The binder covers a largely helical surface of the bacterial hydrogenase maturation factor HypA, where nonpolar side chains near the N-terminus and on a neighbouring helix lie among polar and charged ones. The binder is a nanobody (VHH). All structures and binding outcomes described here are computed predictions, not measurements.

Target sequence: MHELGVVMEVIKVVEKAMKDNDLQQVEKIVLQIGEISSMIPRYILQCFPAAVEGTCLEDTELAIEILPANALCKDCRKVYPAVPTKGVCPHCGSENKELLGGREFNIKEIVAC

Starting nanobody: EVQLVESGGGLVQPGGSLTLSCAASGFTFYFQITAWYRQAPGKKRELVAFILDDDHPDYMDSVKGRFTISRDNAKNSVYLQMNSLRAEDTAVYYCAAPNDDKPRRSWGQGTLVTVSS

Here is the predicted structure of the unmutated complex.
């Protein structure tokens, strides 16, 4: 999956929302991207201006919130951050875990005026 | 003054290849995001491909695998290699560079690509 194709899909969703709600301008779009997702936020931010050229979104700000990849240790039941610990519970050393997040890609917010 | 000049367009048969060039004066492509757009008769201008400031390329699905964008900093030029051309690729092709101030990009005048038997 490449970032441009995902950005184009976001644009389509936002444009449909504008039409469905009779919105004339979108000031800001906020995306949520999980920190272990395959999407690269820097590339998304860089391709967005090119992708919105000539659309009603050409003046729209794009913002990205990174969501953490938290893990629940199944042995000691404590929550810990999966990335800096490399998936090993810092409290008991277990690798037995459930990921609670970190793979999201959501449109969190569309700010219209 | 920034000037972008596209070249390399022409008439080609389906399945053929062309290389488009975009040369800049008054502006350098080094560390710049540069994009190719195209506009077919009666249609809106659409993004085709772009190259990031670190030379990472990306493409619209309609051209992925057939087109390749590249940059040559020594010649201050960006290229679009177009292979396996189809009739639907017929359009005027434009290169554009980012403008830090909204809402405009710097544009070339375009080069016509016609894919016809």
């Amino acid at each position: 999956m490449h970032e441009l194709g995902v950005v184009m899909e976001v644009i389509k969703v936002v444009e449909k929302a504008m039409k469905d709600n009779d919105l004339q301008q979108v000031e800001k779009i906020v995306l949520q991207i999980g920190e272990i997702s395959s999407m690269i936020p820097r590339y998304i931010l860089q391709c967005f201006p090119a992708a919105v050229e000539g659309t009603c979104l050409e003046d729209t700000e794009l913002a990205i919130e990174i969501l953490p990849a938290n893990a629940l240790c199944k042995d000691c039941r404590k929550v810990y951050p999966a990335v800096p610990t490399k998936g090993v519970c810092p409290h008991c050393g277990s690798e037995n875990k459930e990921l609670l997040g970190g793979r999201e890609f959501n449109i969190k917010e569309i700010v219209a005026c | 003054e920034v000037q972008l000049v596209e070249s390399g367009g022409g008439l080609v048969q389906p399945g053929g290849s062309l290389t488009l060039s975009c040369a800049a004066s008054g502006f350098t492509f080094y560390f710049q995001i540069t994009a190719w757009y195209r506009q077919a008769p009666g249609k809106k201008r659409e993004l085709v491909a772009f190259i990031l400031d670190d030379d990472h390329p990306d493409y619209m699905d309609s051209v992925k695998g057939r087109f390749t964008i590249s940059r040559d900093n020594a010649k201050n030029s960006v290229y679009l290699q177009m292979n396996s051309l189809r009739a639907e690729d017929t359009a005027v092709y434009y290169c554009a560079a980012p403008n830090d101030d909204k809402p405009r990009r710097s544009w070339g005048q375009g080069t016509l690509v016609t894919v016809s038997s």

Numbering is sequential along each chain and follows no antibody scheme. At the start, the binder's L47, F50 and M60 gather around target L4, while its CDR2 aspartates D53 and D54 pair with target R42. Each round edits the best design so far, called the template.

## Round 1: R105F

Applied to this binder, R105F is predicted to be beneficial for binding. In CDR3, the arginine lies against target E53, whereas the phenylalanine rests on target P49 and A50. These small nonpolar residues probably offer an aromatic ring a good surface to bury. The edit enters the template.

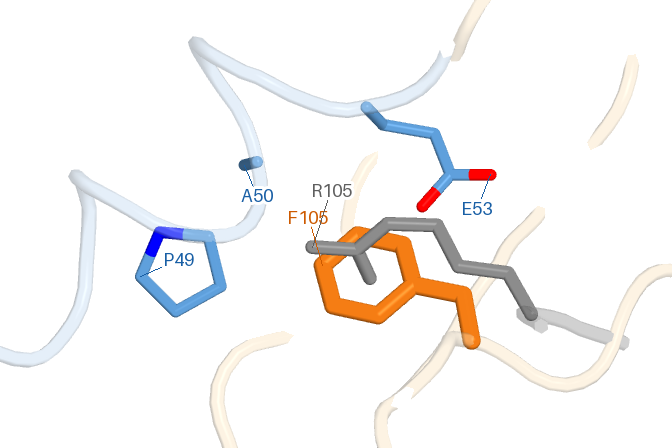
R105F, with the old side chain in gray, the new one in orange, and target P49, A50 and E53 in blue. The close-ups each come from a single predicted structure, whose polar contacts are dashed; the description keeps to bonds found in a majority of the models.

## Round 2: R104N

Computed against the template, R104N is negative for binding. The CDR3 arginine leans on target E58, but the shorter asparagine finds no lasting partner. The backbone hydrogen bond from binder D53 to target Q46 also disappears, although neither loss clearly explains the result. The template keeps R104.

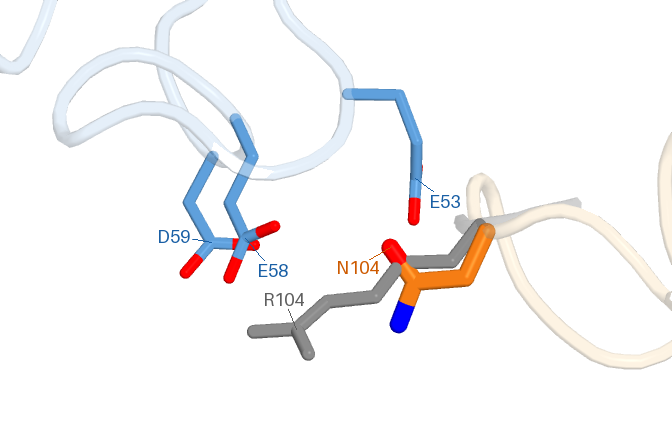
R104N beside target E53, E58 and D59.

## Round 3: R104H

After R104H, the modelled interface is plausibly as stable as before. Histidine gives up the contact with target E58 and only grazes D59, suggesting that the arginine's packing contributes little. The edit is not carried forward.

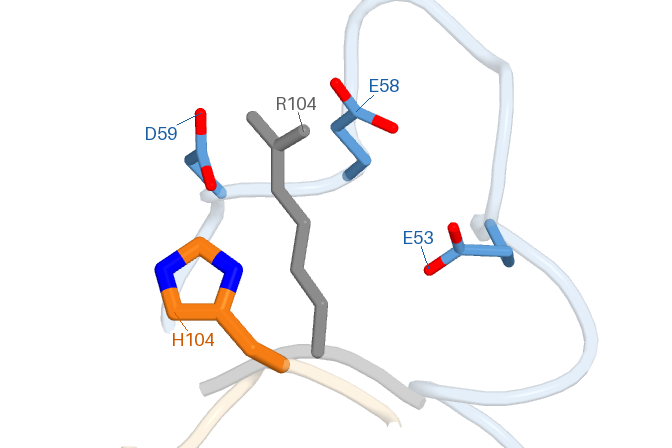
R104H with target E53, E58 and D59.

## Round 4: D58L

The predicted consequence of D58L is weakened binding. This CDR2 aspartate sits against target L4, while the leucine contacts target C47 instead. New packing appears elsewhere, but binder D53 loses its backbone bond to target Q46. A more hydrophobic side chain apparently does not suffice here, and D58 stays.

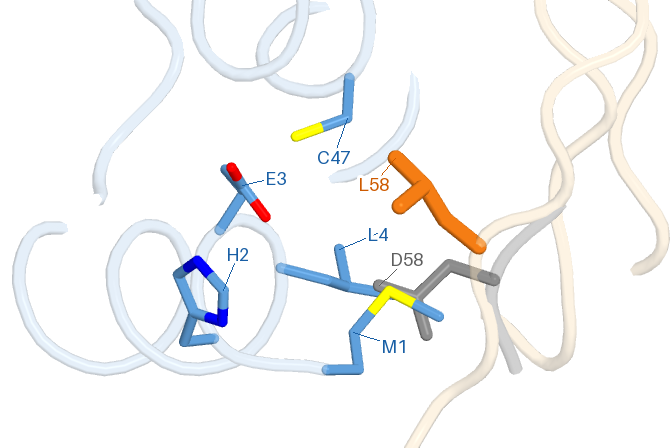
D58L among target M1, H2, E3, L4 and C47.

## Round 5: I33V+D53P

I33V+D53P is predicted to be strongly detrimental to binding. In the template, I33 of CDR1 brushes target Q46, C47 and A50, while D53 forms a salt bridge with target R42 and hydrogen bonds with Q46. The variant cannot be placed reliably on the target, so its contacts are unknown. Proline lacks both the carboxylate and the backbone NH, a plausible cause, but this round cannot separate the edits. Both are discarded.

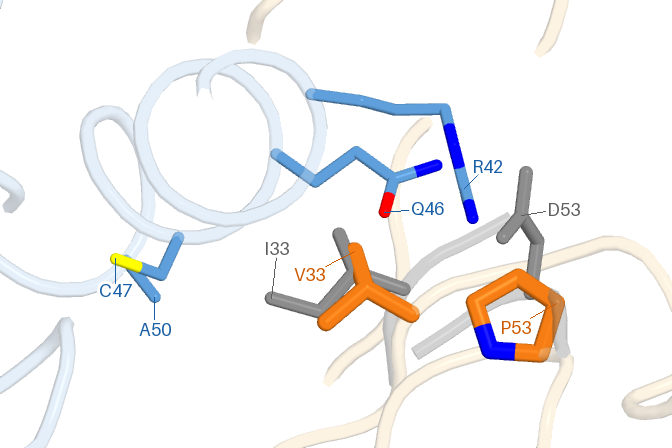
I33V+D53P with target R42, Q46, C47 and A50.

## Round 6: R104E

Relative to the template, the computed outcome of R104E is flat. Glutamate loses the contact with target E58 and gains no steady replacement, so positive charge seems dispensable here. Binder D53 again loses its backbone bond, while binder D58 gains hydrogen bonds to target H2 and the E3 backbone. These may compensate, but why glutamate fares better than asparagine remains unclear. The template is unchanged.

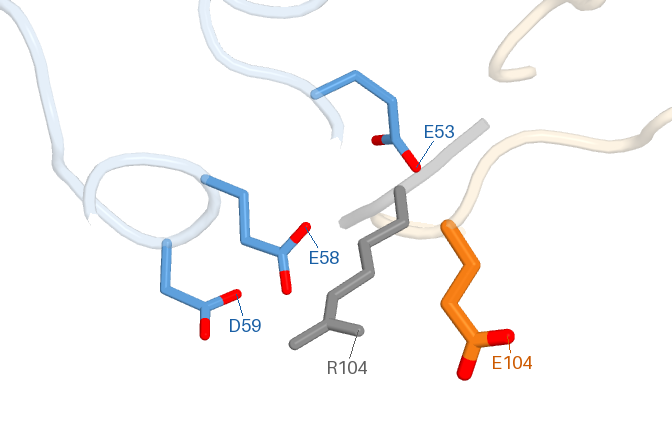
R104E near target E53, E58 and D59.

## Round 7: D53P+D100E

The predicted interface after D53P+D100E is plausibly less stable. Proline retains only a faint contact with target Q46, without the hydrogen bonds or the salt bridge to R42. Position 100 in CDR3 makes no persistent contact as either acid, which points to D53P as the likelier cause without isolating it. Neither edit is kept.

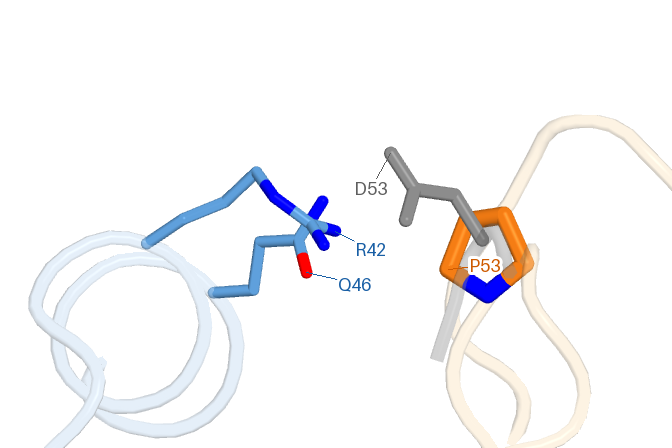
D53P with target R42 and Q46.

## Round 8: D53I

The expected consequence of D53I is greatly weakened binding, and the edit is dropped. No dependable model of the complex emerges. Isoleucine can neither pair with target R42 nor hydrogen-bond to Q46 through its side chain, so this single edit suggests that the aspartate's polar chemistry matters.

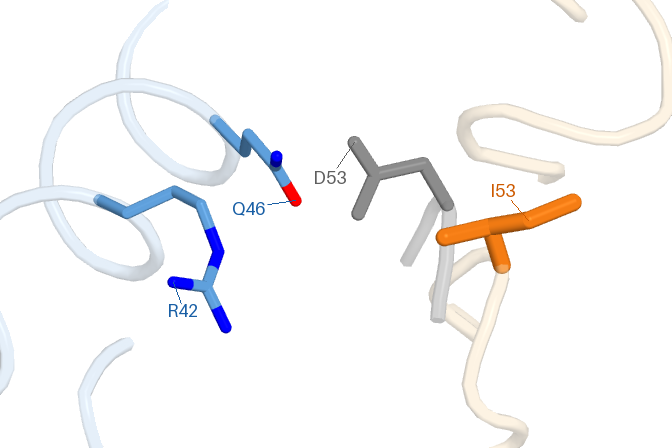
D53I beside target R42 and Q46.

## Round 9: D58P

Applied to the template, D58P is predicted to be highly detrimental to binding. The aspartate rests on target L4, whereas the variant has no trustworthy bound arrangement. Proline may distort the local backbone, and the earlier decline with leucine hints that a small polar side chain is also preferred. D58 is retained.

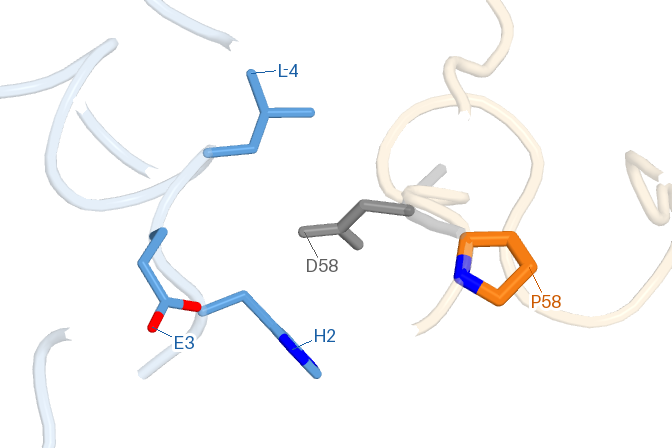
D58P, laid onto the earlier design's pose, with target H2, E3 and L4.

## Round 10: I33V+R104H

Computed against the template, I33V+R104H is negative for binding. Valine settles against target Q46, and histidine maintains the contact with target E58. Binder D58 gains a bond to the target L4 backbone but approaches the like-charged E3, and binder D53 loses its backbone bond. Since R104H alone is neutral, the cost probably comes from I33V or from the combination. Both edits are set aside.

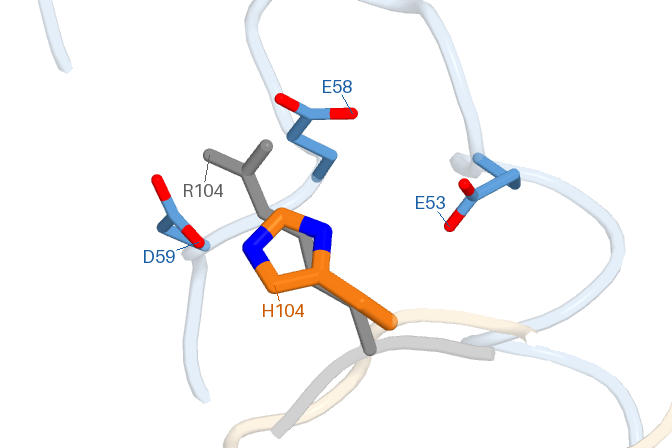
R104H alongside target E53, E58 and D59.

## Round 11: N99R+P103R

With N99R+P103R, the modelled interface is plausibly more stable. Neither original CDR3 residue engages the target steadily. R99 still does not, while R103 lightly touches target P49, E58 and D59. Binder R104 gains a salt bridge to target E53, and binder H56 and D58 now meet target M1. Added positive charge plausibly complements the acidic target loop, though neither edit can be credited alone. Both join the template.

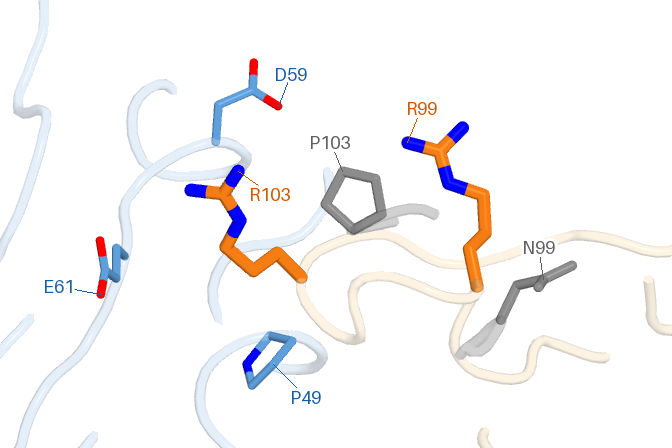
N99R+P103R, with the old binder laid onto the new pose, near target P49, D59 and E61.

## Round 12: R104H

On the updated template, the predicted consequence of R104H is preserved binding. The arginine here forms salt bridges with target E53, E58 and D59, which histidine exchanges for a hydrogen bond to D59. Such bridges may contribute little net stability, as is common where water competes for the charges. The template retains R104.

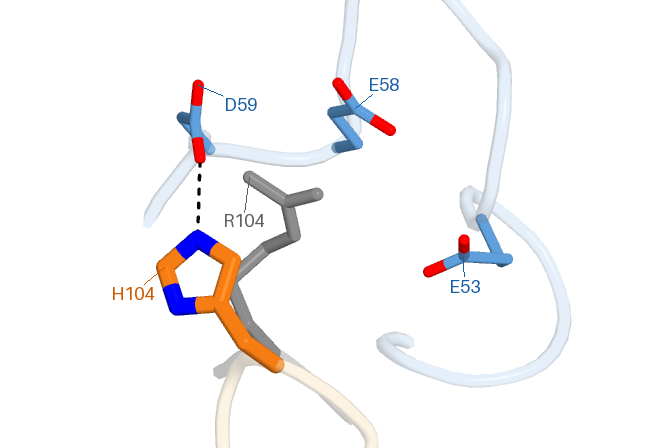
R104H and target E53, E58 and D59.

## Round 13: D53P

Applied alone, D53P is predicted to be severely detrimental to binding. The salt bridge to target R42 and the hydrogen bonds to Q46 give way to a glancing contact with Q46. Binder F50, L52 and H56 also leave target M1, and new framework packing on target L4 and M8 evidently does not compensate. This isolates the cost of the proline, which is rejected.

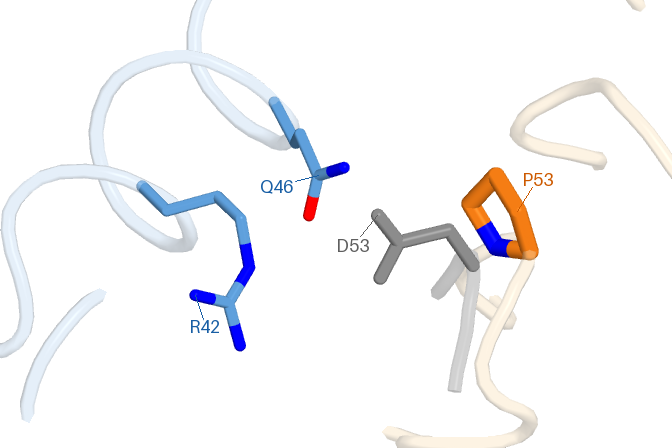
D53P next to target R42 and Q46.

## Round 14: F50R

The computed outcome of F50R against the template is strongly negative. This CDR2 phenylalanine nestles against target M1, L4 and C47, while the variant yields no credible placement. Burying a charge among these nonpolar residues is probably costly, and F50 remains.

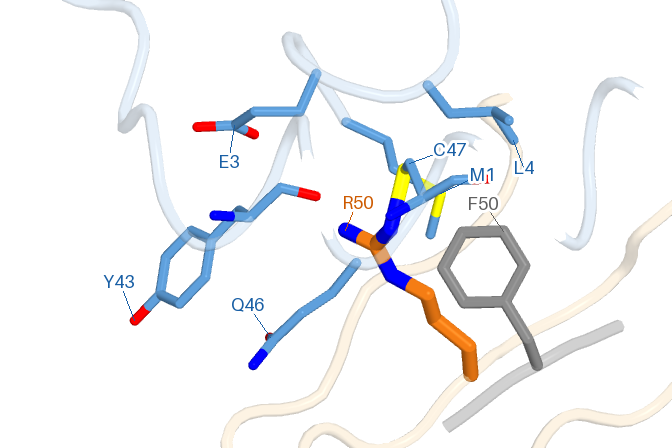
F50R with target M1, E3, L4, Y43, Q46 and C47.

## Round 15: I33K+R104K

After I33K+R104K, the predicted interface is plausibly far less stable. The template's I33 skims target Q46, C47 and A50, and its R104 pairs with the acidic loop, but the variant's position is too uncertain to assign contacts. R104K conserves charge at a site that tolerates histidine, so a lysine confined at position 33 is the likelier, though unproven, cause. Neither edit is adopted.

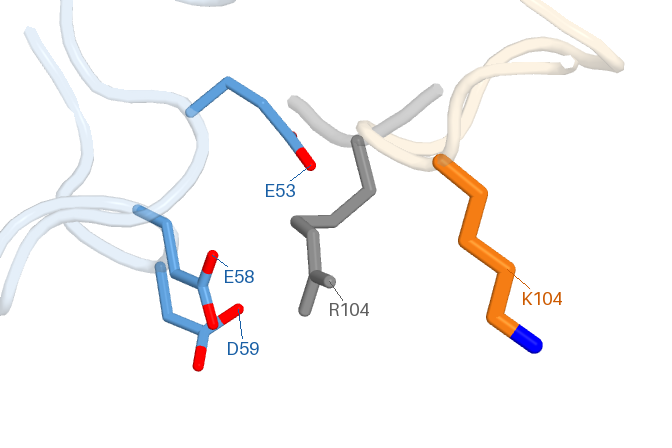
R104K near target E53, E58 and D59.

## Round 16: P98Q

The predicted consequence of P98Q is strengthened binding. The CDR3 proline has no stable contact, whereas glutamine lies against target P49. Binder Q32 in CDR1 now packs against target Q46 and hydrogen-bonds to its backbone and side chain. Meanwhile, binder D53 loses its backbone bond, and F50 and L52 leave target M1. Removing the proline may let the loops settle more favorably on the helix. The edit is kept.

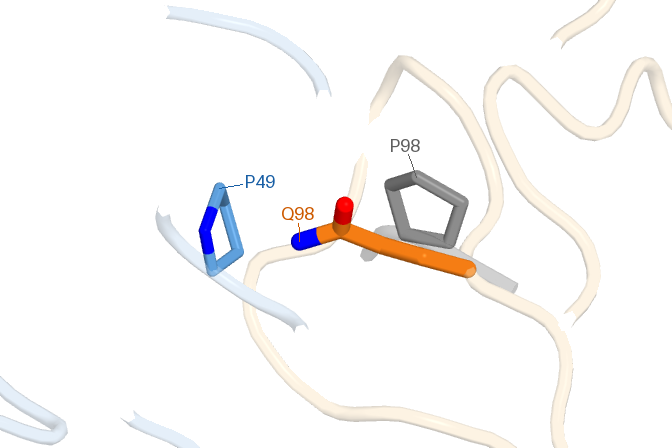
P98Q beside target P49.

## The final design and the target's preferences

The best design carries P98Q+N99R+P103R+R105F. It is predicted to bind far better than the starting nanobody, with moderate confidence in the modelled interface.

Final nanobody: EVQLVESGGGLVQPGGSLTLSCAASGFTFYFQITAWYRQAPGKKRELVAFILDDDHPDYMDSVKGRFTISRDNAKNSVYLQMNSLRAEDTAVYYCAAQRDDKRRFSWGQGTLVTVSS

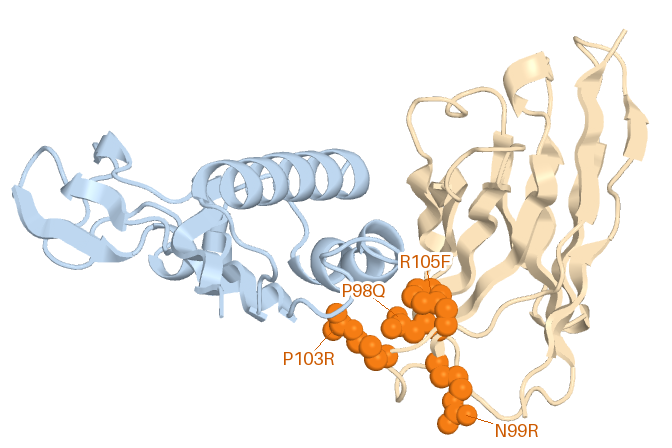
The final complex, with the target in pale blue, the binder in pale orange, and side chains that differ from the start as orange spheres.

The predictions favor a nonpolar core, with binder L47, F50 and M60 around target L4, I33 against target C47, and F105 on target P49 and A50. Binder Q98 adds packing on P49, while framework Y37 and W107 rest against target E53.

Beside this core, they favor polar partners for target R42, Y43 and Q46, supplied by binder Q32, D53 and D54. In the final model D53 hydrogen-bonds to Q46, and D54 holds the salt bridge to R42. Near target E58 and D59, the arginines at binder positions 99 and 103 are favored as a pair, while position 104 accepts histidine or glutamate but fares worse with asparagine.

The predictions argue against proline or an aliphatic side chain at binder positions 53 and 58, and against arginine in place of F50. Shortening or charging I33 also appears unfavorable, although that evidence comes only from combined edits.